Client: What surface does the binder cover on this bacterial serine acetyltransferase?

The target: MGLPERLVSKRGSRLARLALMPFNISIPAAVEIGKDFRLVHYGFGTIILPEVTIGDRVRIYHQVTVGRKDAHLTRDQSGFERIVIGDDVVLFPGCKVLGGPGVTTIGNGTMIGANAVLLTSTGENEIWAGNPARLVGHRKDL

The starting minibinder: GREEFLEIARSGKSNPIEFAEMLKRSGFSREESLELFGIFMRAKFKRIREQIGGISDAEISILVAITQEVLLEVMAQ

Structure prediction before any mutation:
């Protein structure tokens, strides 16, 4: 387990949050994170909103955004509630998971391809790619 | 050379992973790489202090020491 994952696990600590700042990682304390979380390539530039739940064994690469689709609206105007990232999900480099309105769920085992822009919930064990992201296959390596 | 890397390090402008990779490719000794990375990270934390305040020099030294592990991880790959 590398330094970024250890610092994120301790992000309630002021010193850990300061240590993360040079890496441009934004994962607020409010984000619930399951066991065995991995930040591949140090998670550099990855930004996650507070209203996110992350399951077990999730891998998140660098330059990933987990945010709301309607970021141009204020929170009072937005229908956004939450993004739920299931167990064994992989968010590949540069992908954008943009949720709302309501709850957006990334099903267990699903992979979101590099630079993909996901605008909807997914099922389980799926492979999504492109902008906008579309279902392109099913995961067979679990 | 070393002088070019010192200038980059003092600026603190590159991202830390990129600077660590540059040091790895340049063939500096482990000790020199740690020195240059330390200079770079100190500059980074000083710039952060300029923006948010509230970080002492002692705290910056601790943060630099903590983040040195990043260079060691990059060099080990």
């Amino acid at each position: 387990m590398g330094l970024p994952e250890r610092l994120v696990s301790k992000r309630g600590s002021r010193l850990a949050r300061l240590a993360l700042m040079p890496f441009n990682i934004s994962i607020p304390a409010a984000v619930e994170i399951g066991k065995d979380f991995r930040l591949v390539h140090y998670g550099f530039g990855t930004i996650i909103l507070p209203e996110v739940t992350i399951g077990d064994r999730v891998r998140i690469y660098h330059q990933v955004t987990v945010g709301r689709k309607d970021a141009h609206l204020t929170r009072d105007q937005s229908g956004f509630e939450r993004i739920v990232i299931g167990d064994d999900v992989v968010l590949f480099p540069g992908c954008k998971v943009l949720g709302g309105p309501g709850v957006t769920t990334i099903g267990n085992g699903t992979m979101i391809g590099a630079n993909a822009v996901l605008l909807t919930s997914t099922g389980e064990n799926e492979i999504w790619a492109g902008n906008p992201a579309r279902l392109v296959g099913h995961r067979k390596d679990l | 050379g070393r002088e070019e890397f010192l200038e980059i390090a003092r600026s603190g402008k590159s991202n830390p992973i990129e600077f660590a990779e540059m040091l790895k490719r340049s063939g500096f000794s482990r000790e020199e790489s740690l020195e240059l990375f330390g200079i770079f990270m100190r500059a980074k934390f000083k710039r952060i202090r300029e923006q948010i305040g509230g970080i002492s020099d002692a705290e910056i030294s601790i943060l630099v020491a903590i983040t040195q592990e990043v260079l060691l991880e990059v060099m080990a790959q």

Consultant: A largely hydrophobic patch: the target's helical Leu3, Leu15, Leu18, Ala19, Met21, Pro22 and Phe23, its loop aromatics Tyr42 and Phe44, and the charged Arg6 and Arg14. All structures and outcomes here are computed predictions, with no binding measured. Each mutant is built on, and compared with, the best design so far, the incumbent.

Client: What does Pro16Gly/Glu73Arg do?

Consultant: Pro16 rests against target Pro22 and Phe23; Glu73 hydrogen-bonds to target Leu3's backbone. The mutant is predicted to bind far more weakly, with no reliable placement. Glycine removes a rigid contact, and arginine may repel target Arg6.

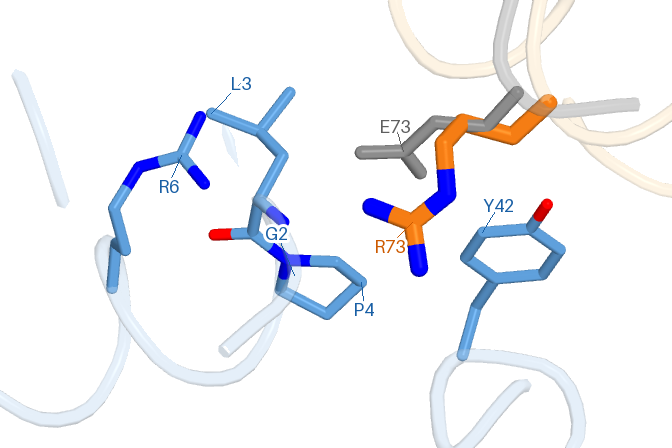
Glu73Arg near target Leu3 and Arg6, with the old side chain gray, the new orange and target residues blue. The close-ups each come from a single predicted structure, whose polar contacts are dashed; the discussion ignores those that don't recur across predictions.

Client: And Val70Phe/Met75Gln?

Consultant: Val70, in the binder's fourth helix, touches target Phe23; Met75 has no lasting contact. The modelled interface improves, making this the incumbent. Phe70 reaches target Tyr42 as well, and Glu73 gains a salt bridge to target Arg6. The ring probably suits its aromatic neighbors, though neither replacement is tested alone.

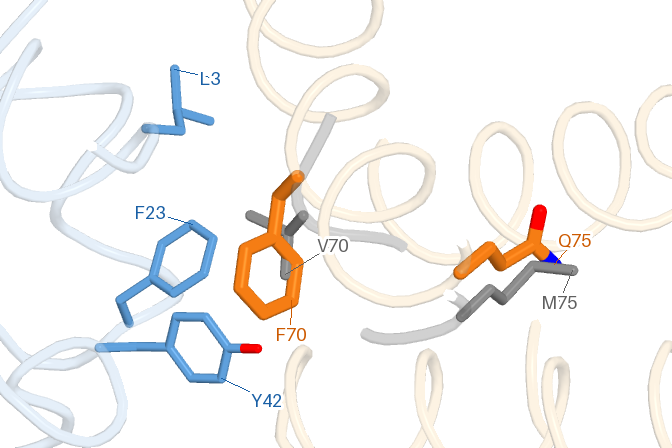
Val70Phe/Met75Gln with target Leu3, Phe23 and Tyr42.

Client: Asn15Ser/Ile17Met?

Consultant: Loop residue Asn15 touches target Phe44, and Ile17 now meets target Tyr42 and Phe44. The pair is predicted to boost binding and is carried forward. Ser15 lets go, Met17 keeps both partners, and Phe70 gains target Phe44. Flexible methionine may let the rings settle together.

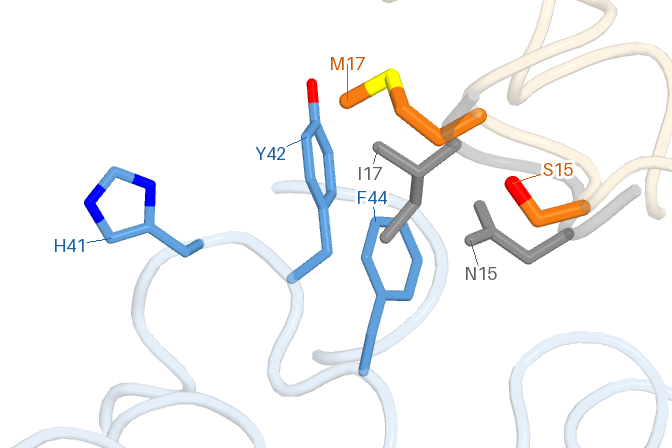
Asn15Ser/Ile17Met by target Tyr42 and Phe44.

Client: What about Met17Pro/Glu31Asp?

Consultant: Met17 lies against those two target rings; Glu31 is off the interface. This is predicted to be harmful. Pro17 adds target Phe23, but Phe70 loses target Phe44, suggesting that proline disturbs the aromatic cluster.

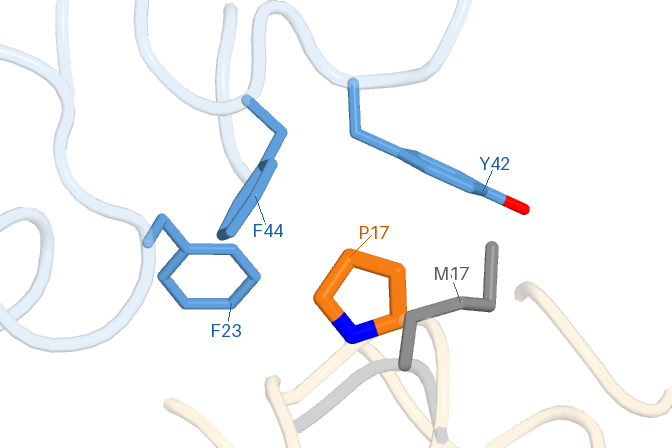
Met17Pro beside target Phe23, Tyr42 and Phe44.

Client: Ile62Val/Thr67Tyr?

Consultant: Ile62 grazes target Leu15, and Thr67 brushes target Leu3, Ala19 and Phe23. The modelled interface deteriorates sharply. Val62 sits against target Leu15, and Tyr67 spreads across the patch, hydrogen-bonding to target Ala19's backbone. However, Pro16, Glu69 and Phe70 lose target Phe23, Arg6 and Phe44 respectively, so the ring may displace its neighbors.

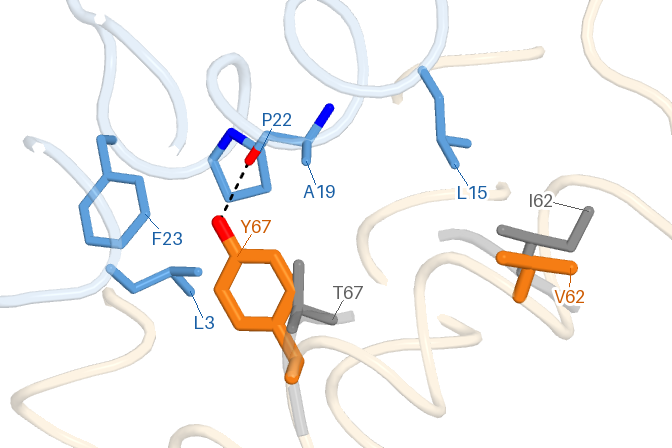
Ile62Val/Thr67Tyr with target Leu15, Ala19, Pro22 and Phe23.

Client: How does Ile66Trp/Val74Tyr fare?

Consultant: Ile66 only skims target Leu3, Leu7 and Ala19, and Val74 target Tyr42. It is predicted to diminish binding. Trp66 meets target Leu7 and Leu15, and Tyr74 target Tyr42, but Ile52 loses target Met21. The added bulk may shift the binder.

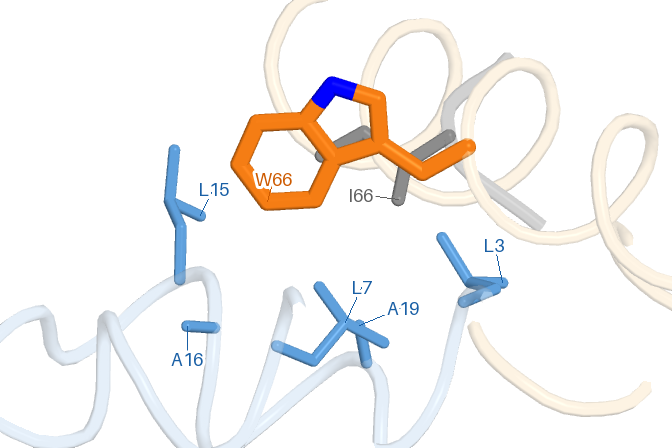
Ile66Trp near target Leu7 and Leu15.

Client: Ile48Thr/Glu69Tyr?

Consultant: Ile48, in the third helix, covers target Met21 and Pro22; Glu69 pairs with target Arg6. The pair is predicted to be severely deleterious, leaving the binder's position uncertain. Losing either hydrophobic cover or the charge pair could be responsible.

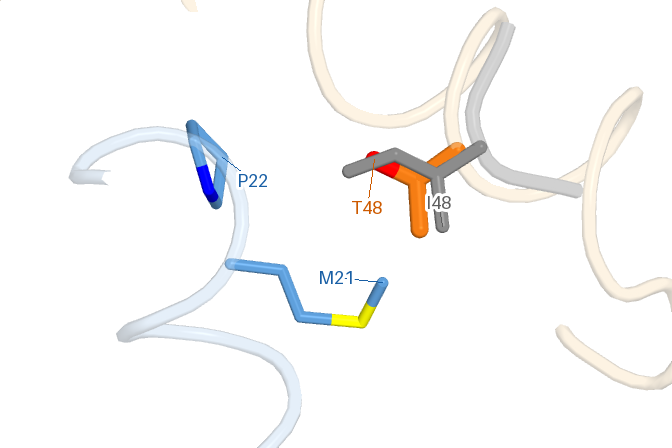
Ile48Thr beside target Met21 and Pro22.

Client: And Met17Leu/Glu69Leu?

Consultant: Met17 spans target Tyr42 and Phe44, while Glu69 holds target Arg6. This mutant is predicted to bind more weakly. Leu17 keeps only target Phe44, and Leu69 trades the salt bridge for contact with target Leu3, apparently too little compensation.

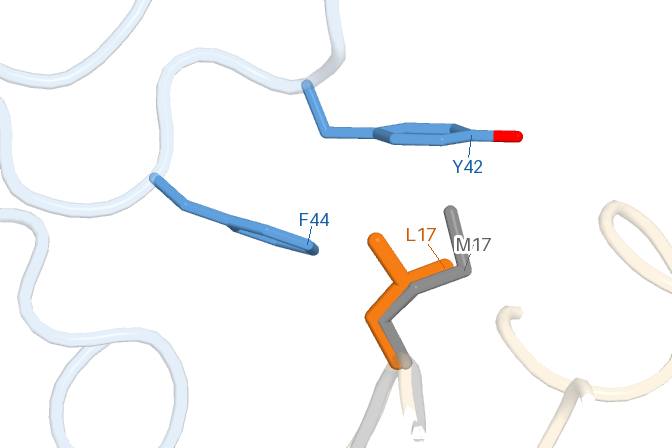
Met17Leu with target Tyr42 and Phe44.

Client: Glu69Val/Phe70Val?

Consultant: Beside Glu69's salt bridge, Phe70 contacts target Leu3, Phe23, Tyr42 and Phe44. The replacements are predicted to be very harmful, and no dependable complex emerges. Valines presumably supply neither the charge nor the reach.

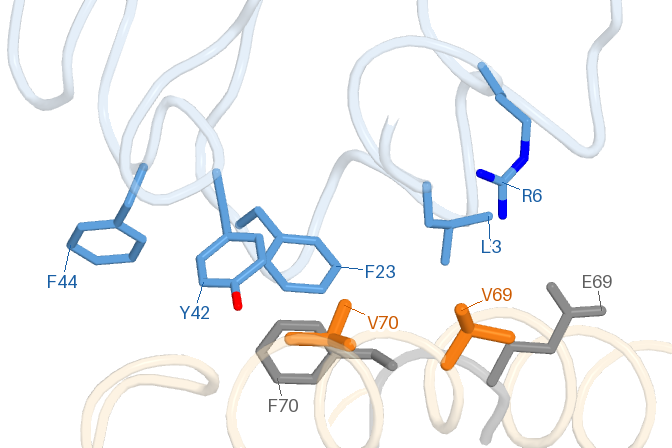
Glu69Val/Phe70Val among target Arg6, Phe23, Tyr42 and Phe44.

Client: What happens with Ile55Asp/Leu63Phe?

Consultant: Loop residue Ile55 touches target Leu18; Leu63 nestles among target Leu15, Leu18 and Ala19. They are predicted to diminish binding greatly, with no settled arrangement. Aspartate puts charge against a leucine, and phenylalanine may fit leucine's niche poorly.

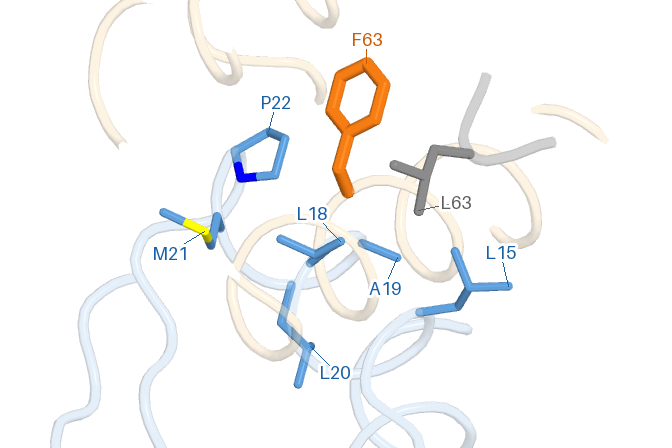
Leu63Phe, overlaid on the incumbent's pose, with target Leu15, Leu18 and Ala19.

Client: Phe45Tyr/Gly53His?

Consultant: Phe45 lies over target Ala19 and Pro22; Gly53 makes no steady contact. The modelled interface deteriorates. Tyr45 keeps target Pro22 and hydrogen-bonds to the backbone of target Leu18 and Ala19, while His53 grazes target Arg14. Those bonds may not repay the cost of burying a hydroxyl.

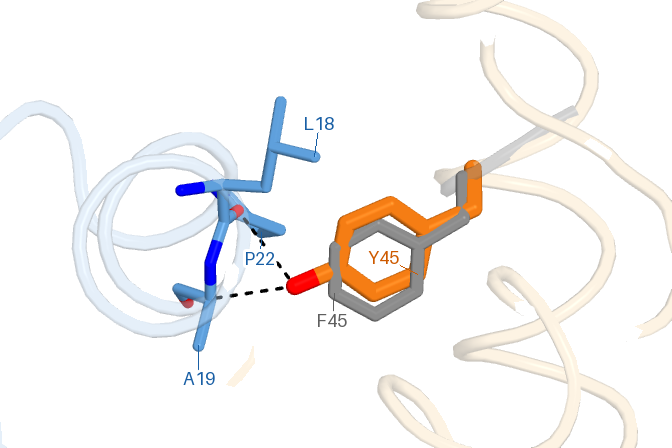
Phe45Tyr by target Leu18, Ala19 and Pro22.

Client: And Gly53Pro/Leu63Asn?

Consultant: Gly53 is free of the target, whereas Leu63 occupies its hydrophobic niche. The mutant is predicted to bind much more weakly and cannot be placed with confidence. Asparagine is probably too polar there, and proline may strain the loop.

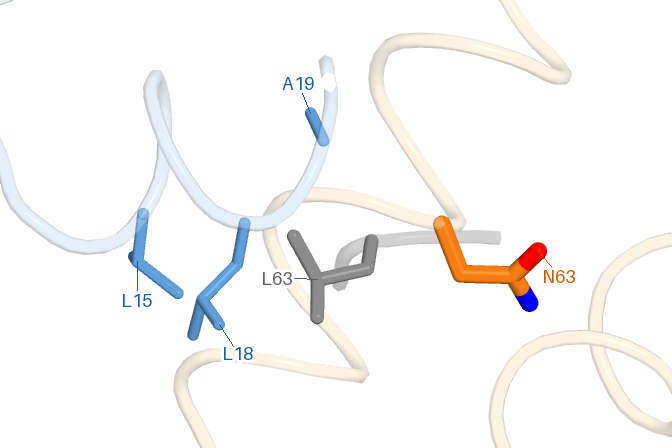
Leu63Asn, overlaid on the incumbent's pose, among target Leu15, Leu18 and Ala19.

Client: Ile52Trp/Thr67Trp?

Consultant: Ile52 touches target Met21; Thr67 lightly meets target Leu3, Ala19 and Phe23. This is predicted to be strongly deleterious. Trp52 retains its partner, and Trp67 reaches target Pro22, Phe23 and the Ala19 backbone. The same contacts vanish as with Tyr67, again suggesting crowding.

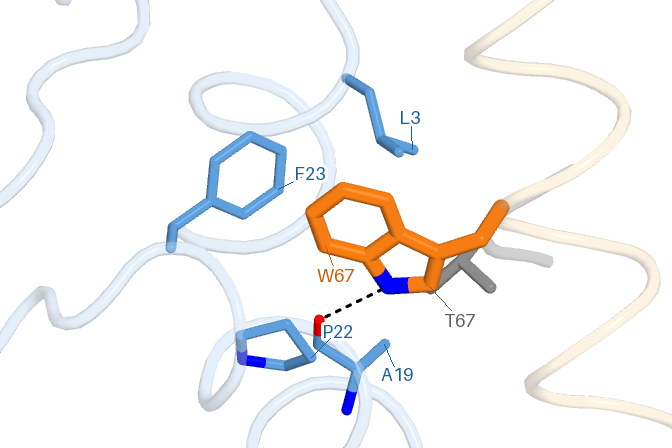
Thr67Trp near target Ala19, Pro22 and Phe23.

Client: What about Phe45Met/Glu73Ser?

Consultant: Phe45 covers target Ala19 and Pro22, and Glu73 engages target Gly2, Leu3 and Arg6. The modelled interface deteriorates badly. Met45 keeps only target Pro22, while Ser73 hydrogen-bonds to target Tyr42 instead. Serine, short and uncharged, probably cannot anchor the target's N-terminus.

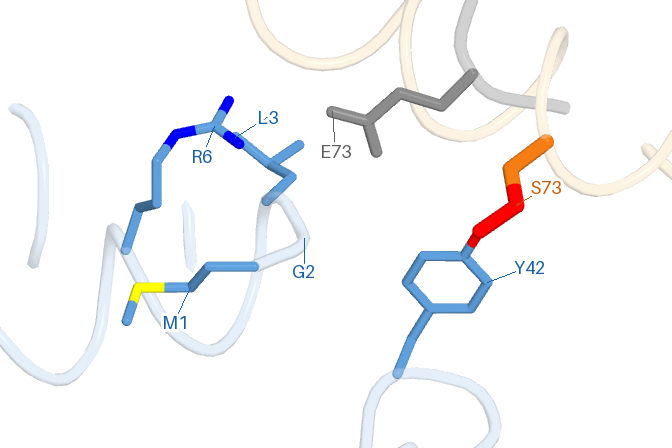
Glu73Ser with target Leu3, Arg6 and Tyr42.

Client: Gly54Asp/Glu59Asp?

Consultant: Gly54's backbone hydrogen-bonds to target Arg14; Glu59 forms a salt bridge with that arginine and touches target Leu15. The pair is predicted to be neutral, so the incumbent stays. Asp59 loses the bridge, but Asp54 supplies one and keeps the backbone bond, plausibly an even exchange.

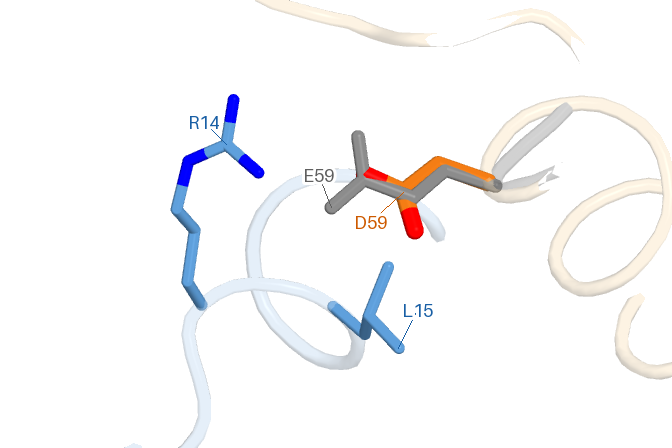
Glu59Asp beside target Arg14 and Leu15.

Client: Lys44Tyr/Ile55Gln?

Consultant: Lys44 brushes target Pro22, and Ile55 leans on target Leu18. The mutant is predicted to bind far more weakly. Tyr44 settles against target Pro22 and Gln55 still touches target Leu18, but Pro16, Phe45 and Ile48 each lose a partner. Tyrosine may intrude, and glutamine offers poorer hydrophobic cover.

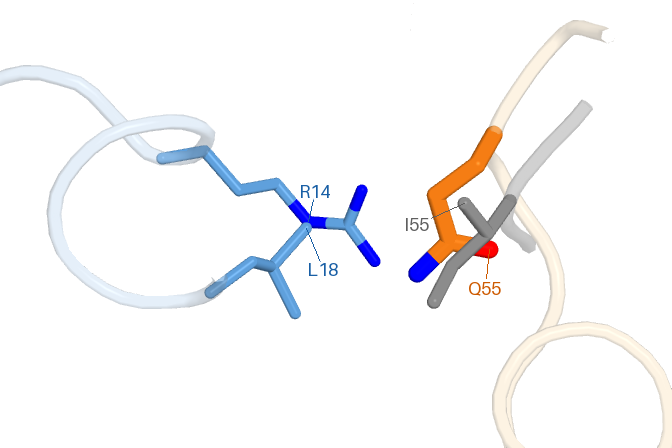
Ile55Gln near target Arg14 and Leu18.

Client: And Pro16Phe/Thr67Tyr?

Consultant: Pro16 contacts target Pro22 and Phe23, with Thr67 grazing the same phenylalanine. This is predicted to be harmless, without displacing the incumbent. Tyr67 again bonds to target Ala19, and Glu69 and Phe70 again lose partners, but Phe16 holds both of proline's and adds target Phe44. That may offset the losses, although Ile62Val is also absent here.

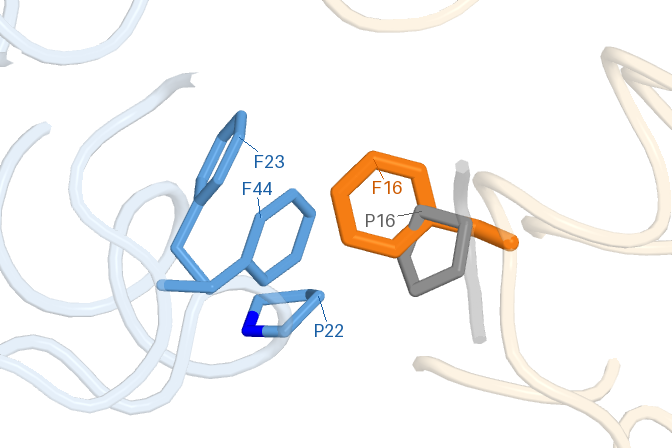
Pro16Phe with target Pro22, Phe23 and Phe44.

Client: Ile52Met/Gly53Gln?

Consultant: Ile52 meets target Met21, and Gly53 has no regular partner. Predicted binding is essentially unchanged, and the incumbent stands. Met52 adds target Leu18, while Gln53 skims target Arg14. This edge seems to tolerate flexible side chains.

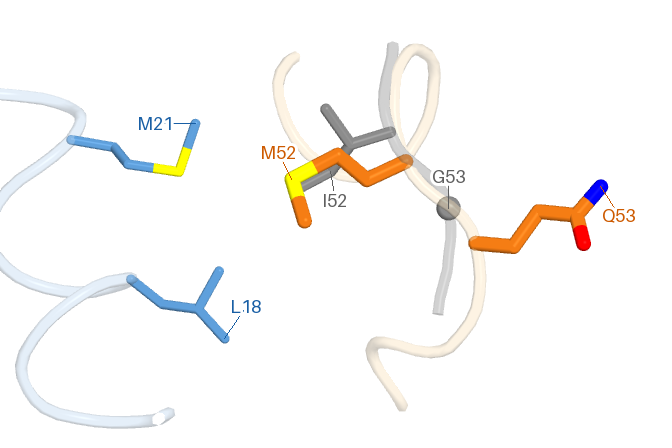
Ile52Met/Gly53Gln by target Leu18 and Met21.

Client: Met17Val/Glu59Arg?

Consultant: Met17 touches target Tyr42 and Phe44; Glu59 pairs with target Arg14. The replacements are predicted to diminish binding drastically, with no trustworthy binding position. Arg59 probably repels target Arg14, and valine has less reach than methionine.

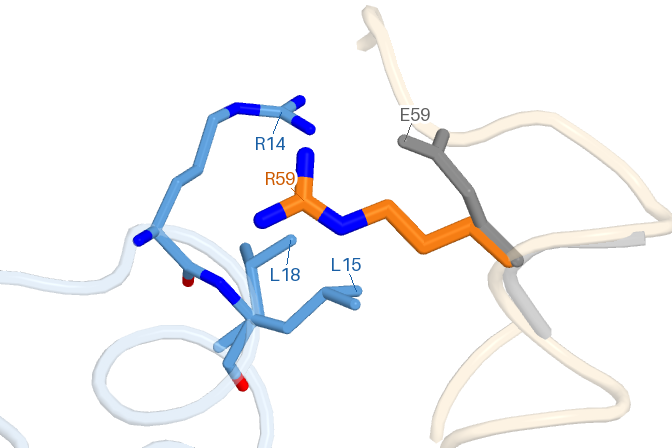
Glu59Arg, overlaid on the incumbent's pose, near target Arg14, Leu15 and Leu18.

Client: Which design comes out best?

Consultant: The one carrying Asn15Ser/Ile17Met/Val70Phe/Met75Gln. It has a confidently modelled interface and is predicted to bind far more tightly than the start.

Its sequence: GREEFLEIARSGKSSPMEFAEMLKRSGFSREESLELFGIFMRAKFKRIREQIGGISDAEISILVAITQEFLLEVQAQ

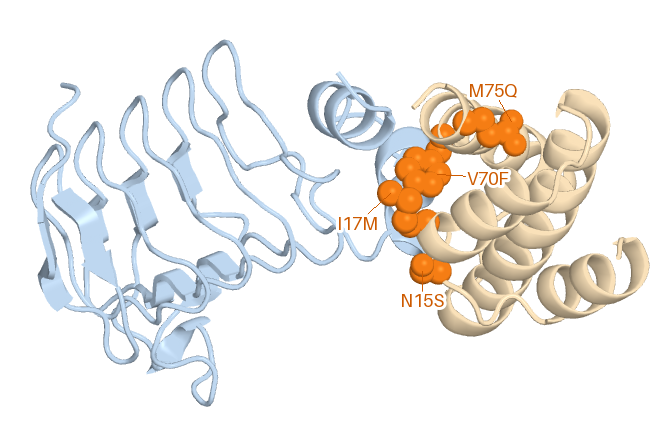
The final complex, target pale blue and binder pale orange, with side chains that differ from the start as orange spheres.

Client: So what does this target want from a binder?

Consultant: Paired replacements leave individual credit uncertain, but the predictions favor a well-fitted hydrophobic center flanked by acids. The binder's Phe70 and flexible Met17 meet the target's aromatic cluster. Pro16, Met41, Phe45 and Ile48 surround target Pro22, while nonpolar Ile52, Ile55 and Leu63 cover the stretch from target Leu15 to Met21. Glu69 and Glu73 face target Arg6, and an acid at binder position 59, or perhaps 54, pairs with target Arg14.

The predictions disfavor positive charge facing those arginines, polar side chains at binder positions 48, 55 and 63, and extra bulk that costs neighbors their contacts. Position 67 looks safest small, although tyrosine is tolerated alongside Phe16.